A minibinder against diaminopimelate epimerase

A protein surface that mixes oily and charged side chains poses a double problem: covering the oily groups releases water favorably, but covering a charge is costly unless it finds a partner. Diaminopimelate epimerase from Propionispira presents such a surface, formed mostly by strands and loops. The binder here is a 63-residue helical miniprotein.

The target sequence, possibly a single domain of the enzyme: MPVLLKKYRILENEYLVYDPQQNDLVLDKAQIQVFCDRHNGLGADGFIIGPVFNGKKINIKMYNADGSVVRKNEQMLEVFSKYIVDEAYMKDQFFMIFTLAGKVTVDLFEIGNELQKISVSDITITDFFARQIREAGRRDIVCAS

The starting binder: MSYAERLKGKPARSYLDSPEDREDFRRAREERRRRFLAKLPRVPKAKRAALLARFQASQRSLQ

Predicted starting complex, target first:
Amino acid sequence: MPVLLKKYRILENEYLVYDPQQNDLVLDKAQIQVFCDRHNGLGADGFIIGPVFNGKKINIKMYNADGSVVRKNEQMLEVFSKYIVDEAYMKDQFFMIFTLAGKVTVDLFEIGNELQKISVSDITITDFFARQIREAGRRDIVCAS
Amino acid sequence: MSYAERLKGKPARSYLDSPEDREDFRRAREERRRRFLAKLPRVPKAKRAALLARFQASQRSLQ
């Protein structure tokens, strides 16, 4: 089964979005690092997992390229908001996203034009790379750069 | 996958099912209105009526 991601570019930064509603693999820190690696992966400055549903709430999980947790980041929230709109997860132009730093409101009446400036590319992972990602989640050895 | 397929079995306004989240949303919706009305006098006079109508429609859709 293919692994589906989207790469977003906002200003000079790139972010990957991994949607658990479209993918089956639960990712760990090592797998996020492999995705973000510019040499052996897809290349990104950060990694977004979402929407993650906690009951009926839309949650986002955000990570730096090194797999460390990000509690709050405005660019990642804007990228995720564009993803939510493009994939039609919400009908409303004003909605809430839940983060580790608390809930955040998104108001498309105010930021809709800014979201149009974010470019997006679809990414489908090959079976070979998908296997490497799964194997990275089981690795005990940290590779030297 | 189509929009209808993505919404199959998914709540459209999931954060509105909790009493706490409905109250938080109501407060955020009212703050949104106050912020918009505070900015409206800064909009060129010729554009105010159209912008207000668009905002009011957006605000009504939120319930």
């Amino acid at each position: 089964m293919p692994v589906l991601l989207k790469k977003y570019r906002i200003l000079e930064n790139e972010y990957l979005v991994y949607d658990p509603q479209q993918n089956d693999l639960v990712l760990d820190k090592a797998q996020i690092q492999v995705f973000c690696d510019r040499h052996n992966g897809l290349g990104a400055d950060g990694f977004i997992i979402g929407p993650v549903f906690n009951g009926k709430k839309i949650n986002i999980k955000m990570y730096n390229a090194d797999g460390s947790v990000v509690r709050k980041n405005e660019q990642m929230l804007e990228v995720f908001s564009k993803y939510i709109v493009d994939e039609a997860y919400m009908k409303d132009q004003f909605f809430m996203i839940f983060t580790l730093a608390g809930k955040v409101t998104v108001d498309l009446f105010e930021i809709g034009n800014e979201l149009q400036k974010i470019s997006v590319s679809d990414i489908t992972i090959t079976d070979f790379f998908a296997r490497q990602i799964r194997e990275a989640g089981r690795r005990d050895i940290v590779c030297a750069s | 996958m189509s929009y209808a397929e993505r919404l199959k079995g998914k709540p459209a306004r999931s954060y509105l099912d909790s009493p706490e989240d409905r109250e938080d949303f109501r407060r955020a919706r009212e703050e949104r209105r106050r912020r918009f009305l505070a900015k409206l006098p800064r909009v060129p006079k010729a554009k105010r009526a159209a912008l207000l109508a668009r905002f009011q429609a957006s605000q009504r859709s939120l319930q």

All structures and binding effects described here come from computation, not measurement. Each variant is made from the best binder so far, called the template, and compared with it. The first template is the starting binder, which cannot be placed on the target with confidence.

K39H, when placed in the template, shifts predicted binding unfavorably. It trades a flexible cation in the binder's second helix for a shorter, mostly neutral ring. Neither binder has a reliable pose, so contacts cannot explain the loss, and K39 stays.

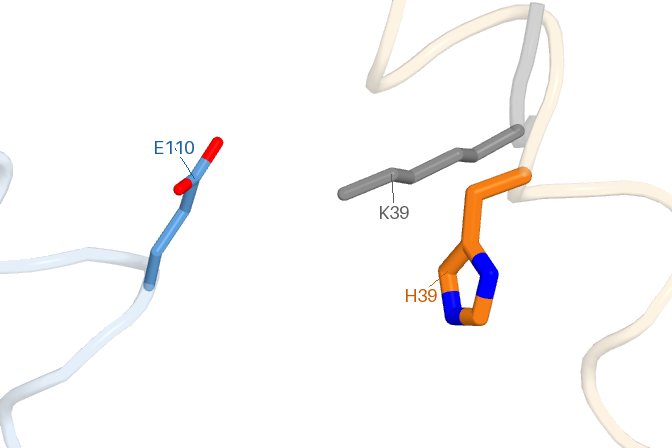
K39H near target E110, with the old side chain gray, the new one orange and target residues blue. In every panel, a dashed line is a polar contact in that particular model; the text follows the consensus of the predictions, so the two can differ.

Carrying Y15F+R42K, the binder is impaired in predicted binding. The loop after its first helix loses a hydroxyl, and its second helix exchanges a guanidinium for an amine. The pose remains uncertain, neither change can be blamed alone, and both are dropped.

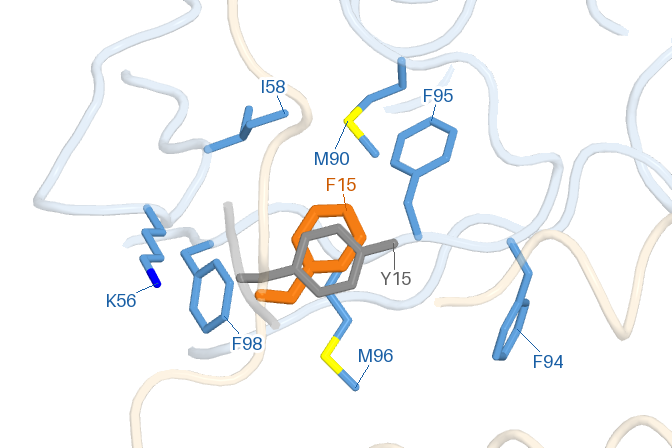
Y15F with target K56, I58, M90, F94, F95, M96 and F98.

What L7I does to modelled binding is essentially nothing. A pose does emerge, but the isoleucine, a beta-branched isomer of the first helix's leucine, only grazes target E87. The template keeps leucine.

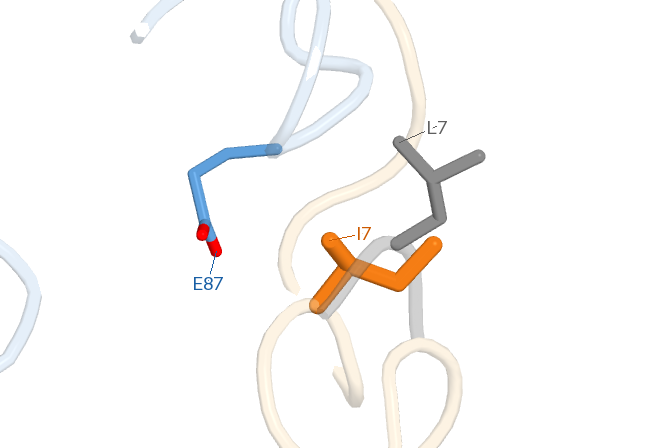
L7I beside target E87, with the old binder laid onto the new pose.

The interface with L51A is predicted to be worse than the template's. Alanine removes most of a nonpolar side chain from the third helix. Without a dependable pose before or after, the cause is unresolved, and the change is discarded.

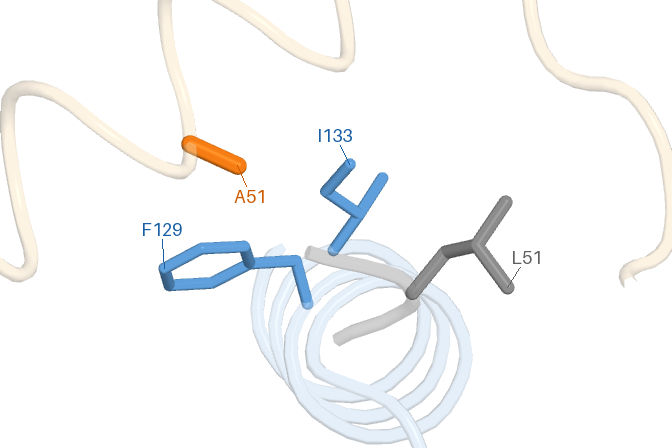
L51A with target F129 and I133, the old binder superimposed on the new pose.

Placed in the template, Y15F+R29M shifts computed binding favorably. The binder now has a defined pose, with M29 of its second helix against target F94 and its loop residue F15 brushing target K56. Methionine's pliable, nonpolar chain plausibly suits the aromatic ring, although R29M is not tested alone. This variant becomes the template.

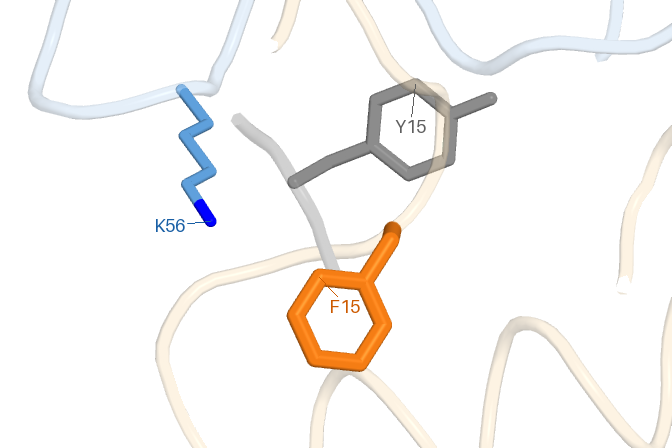
Y15F beside target K56, with the old binder laid onto the new pose.

With L7I+F55E, the binder is severely impaired in predicted binding. In the template, binder L7 rests on target Y89 and binder F55, in the third helix, on target F109; the variant has no trustworthy pose. Placing a carboxylate against a phenyl ring is the likelier cause, since L7I alone is neutral, though in an earlier template. Neither change is kept.

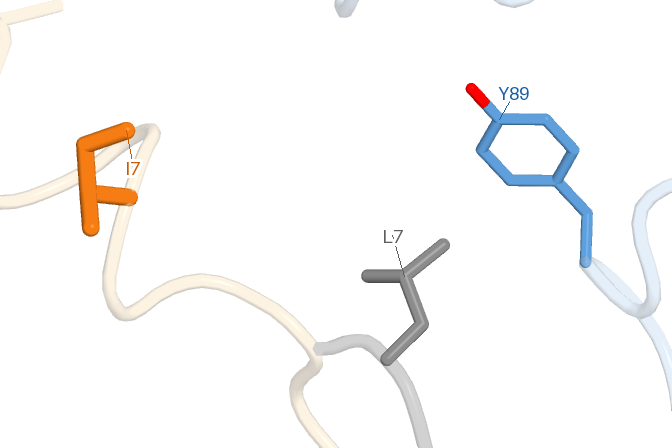
L7I beside target Y89, with the variant laid onto the earlier design's pose.

What Q56E does to predicted binding is improve it greatly. Neither the amide nor the acid at this third-helix position holds a lasting contact with the target. The pose shifts, however, bringing binder Y3 onto target G55 and binder A4 onto target Q21 and F53. The new charge presumably acts indirectly, in a way the contacts do not reveal. Q56E joins the template.

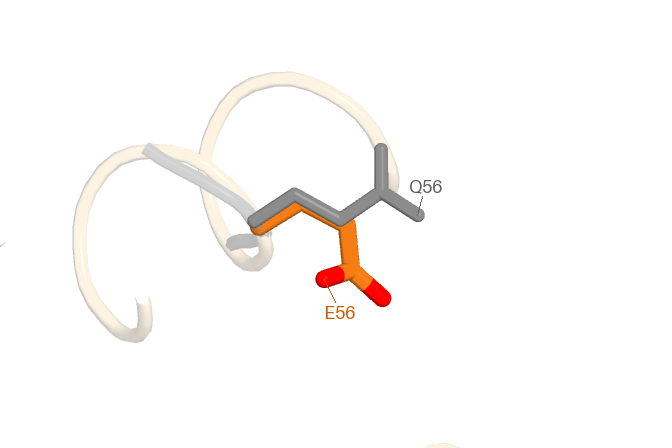
Q56E, with no target residue near enough to be drawn.

The interface with M29L+L51K is expected to be poorer than the template's. Binder position 29 still meets target F94, and position 51 still meets target F109. Elsewhere, binder G9 loses its backbone hydrogen bond with target Y89, and binder L16 and D21 leave target F98. Either the branched leucine or the added charge may disturb the seating. The template stands.

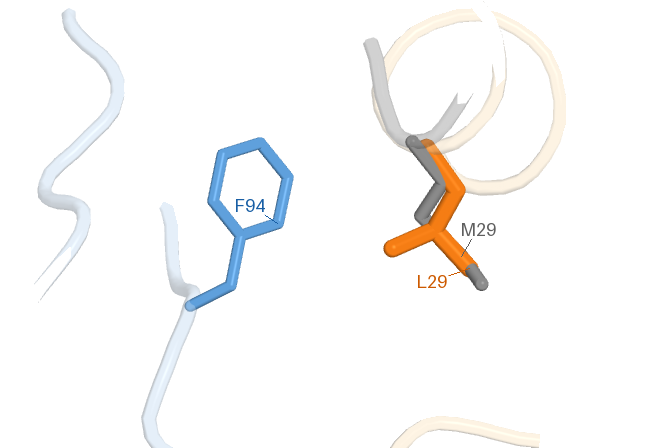
M29L beside target F94.

Y3Q+S14A, introduced into the template, moves predicted binding in a favorable direction. In the first helix, the tyrosine lying on target G55 and K56 gives way to a glutamine that only skims them. Binder loop position 14 grazes target K56 as either serine or alanine. These light contacts do not explain the gain, and the changes are carried forward together.

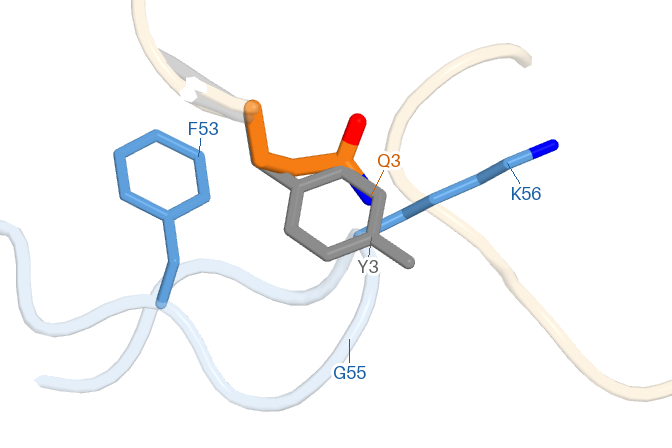
Y3Q with target F53, G55 and K56.

Bearing A4W+D17Y, the binder is greatly weakened in modelled binding. Binder A4 fits against target Q21 and F53, whereas the bulky tryptophan lies on target F53 and Y89. In the binder's loop, D17 contacts target G55 and K56 and hydrogen-bonds to the latter's backbone; tyrosine instead meets target M96 and F98. Binder K10 also loses its backbone hydrogen bond with target K91. New nonpolar contact apparently fails to repay the lost polar fit, and the pair is rejected.

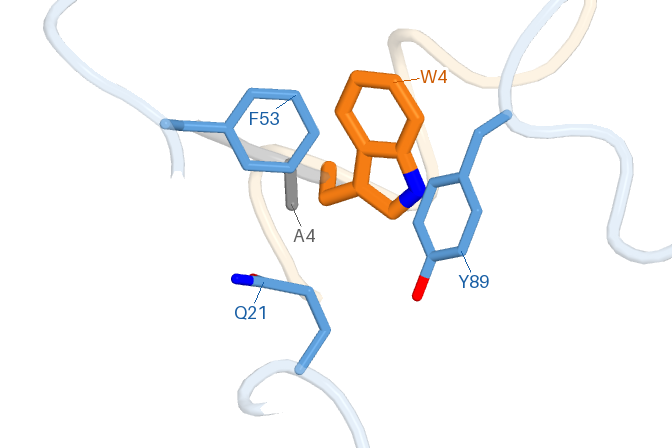
A4W with target Q21, F53 and Y89.

F55L does essentially nothing to computed binding. Leucine covers target F109 as phenylalanine does, although binder L51 loses touch with that ring. Nonpolar character may therefore matter more here than aromaticity. The template retains F55.

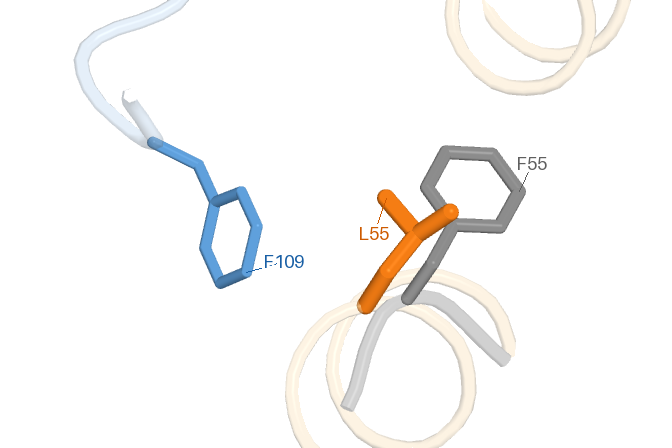
F55L beside target F109.

For Q3N+D21Y, the predicted interface is far worse than the template's. Binder D21, in the second helix, forms salt bridges with target K57 and K103 and lies against target F98. Tyrosine cannot pair those charges and sits on target M96, while the shortened residue 3 loses its faint contact with target G55 and K56. The pose shifts, pulling binder L7 off target K56 and setting binder S18 on it. The lost salt bridges are a plausible cause, though not an isolated one, and both changes are dropped.

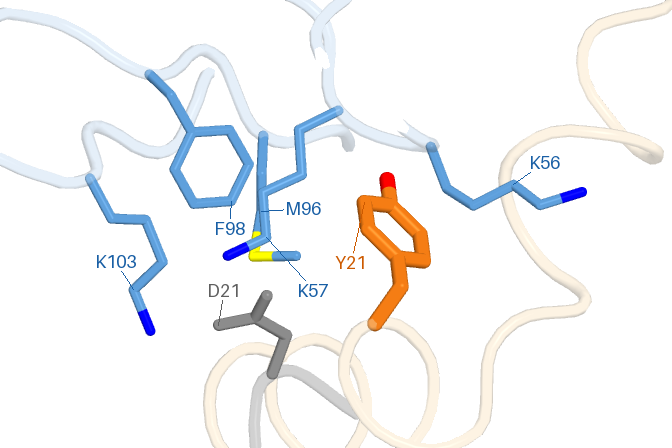
D21Y with target K56, K57, M96, F98 and K103.

F15W, placed in the template, shifts predicted binding sharply for the worse. By this stage binder F15 nestles among target F53, I58 and M90. Tryptophan lies instead on target K56 and M96, and backbone hydrogen bonds from binder G9 and K10 to target A88, Y89 and K91 disappear. The indole seems too large for the phenyl ring's niche and may displace the loop. F15 stays.

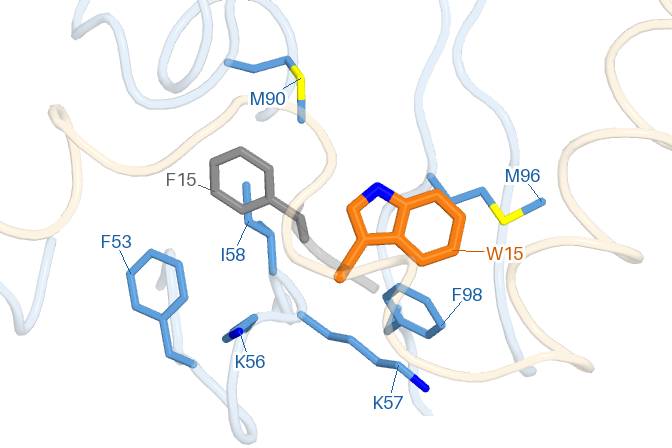
F15W with target F53, K56, K57, I58, M90, M96 and F98.

Carrying K8Y+F25M, the binder is strongly impaired in computed binding. Its loop residue K8 lies along target A88 and Y89 and hydrogen-bonds to the backbone of target E87. In the variant's shifted pose, tyrosine occupies another patch, including target P20, V26, I49 and K61. Binder F25, in the second helix, spans target F94, F95 and M96, of which methionine keeps only F94. Either change could be responsible, and neither is retained.

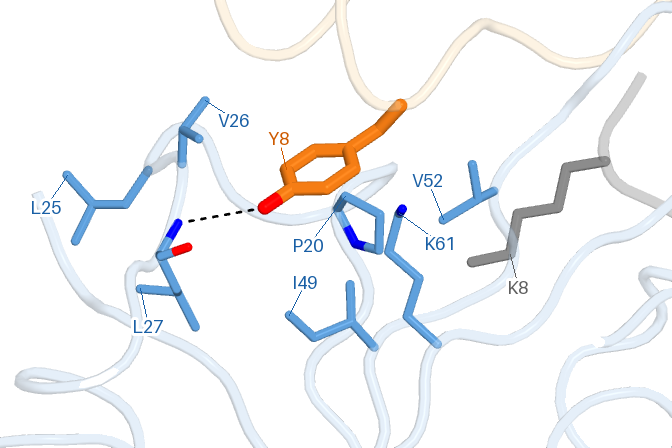
K8Y with target P20, L25, V26, L27, I49, V52 and K61, the old binder laid onto the new pose.

What F25Q+R35K does to predicted binding is reduce it greatly. No reliable pose remains. Glutamine puts a polar amide where binder F25 covers nonpolar surface, and lysine lacks the broad guanidinium with which R35, on the same helix, bridges target D107 and E110. Both losses may contribute, and the template is unchanged.

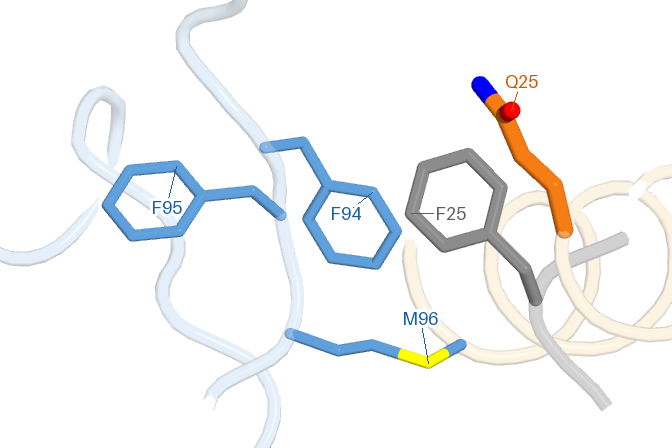
F25Q with target F94, F95 and M96.

The interface with R13S is predicted to be better than the template's. Neither side chain at this loop position steadily engages the target. Binder D17 gains a salt bridge with target K57, and the backbone of binder S61 gains a hydrogen bond to target K91. Meanwhile binder A4 leaves target Q21, and binder K8 and G9 lose hydrogen bonds to target E87 and A88, respectively. The smaller residue may let the loop settle differently, and it is kept.

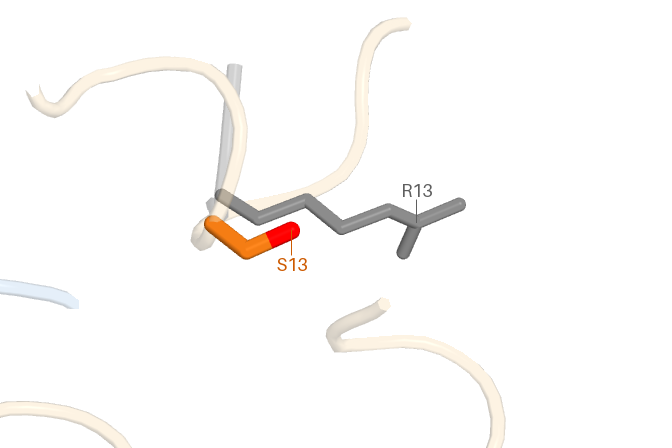
R13S, with no target residue near enough to be drawn.

The best design overall carries Y3Q+R13S+S14A+Y15F+R29M+Q56E. Its interface is confidently modelled, and its predicted binding is far better than that of the starting binder.

Its sequence: MSQAERLKGKPASAFLDSPEDREDFRRAMEERRRRFLAKLPRVPKAKRAALLARFEASQRSLQ

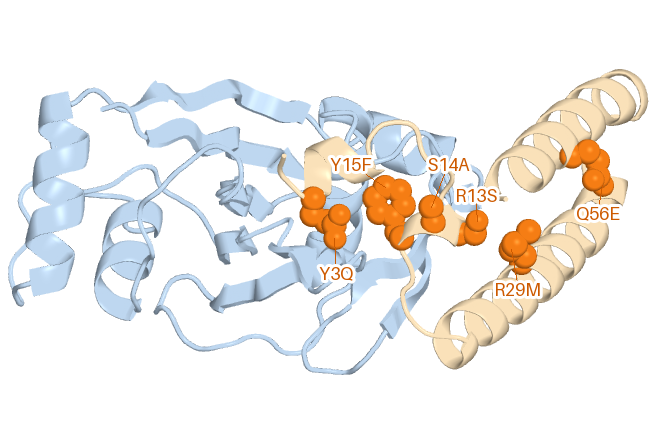
The final complex, with the target pale blue, the binder pale orange and side chains that differ from the start as orange spheres.

The predictions favor a binder that covers this target's nonpolar patches with side chains of fitting size. Binder F15 lies against target F53, I58 and M90; binder F25 spans target F94, F95 and M96; and binder M29 adjoins target F94. Binder L51 and F55 cover target F109, with leucine serving about equally at position 55. Complementary charges surround these patches: binder D17 pairs with target K57, binder D21 and D24 with target K103, and binder R32, R35 and K39 with the acidic patch of target D107 and E110. Glutamate at binder position 56 and serine at 13 are also favored, apparently indirectly.

The predictions disfavor tryptophan at binder position 15. With less certainty, because the changes come in pairs, they also argue against bulk at position 4, aromatic replacements for the aspartates at 17 and 21, loss of the ring at 25, and charge at 51 or 55.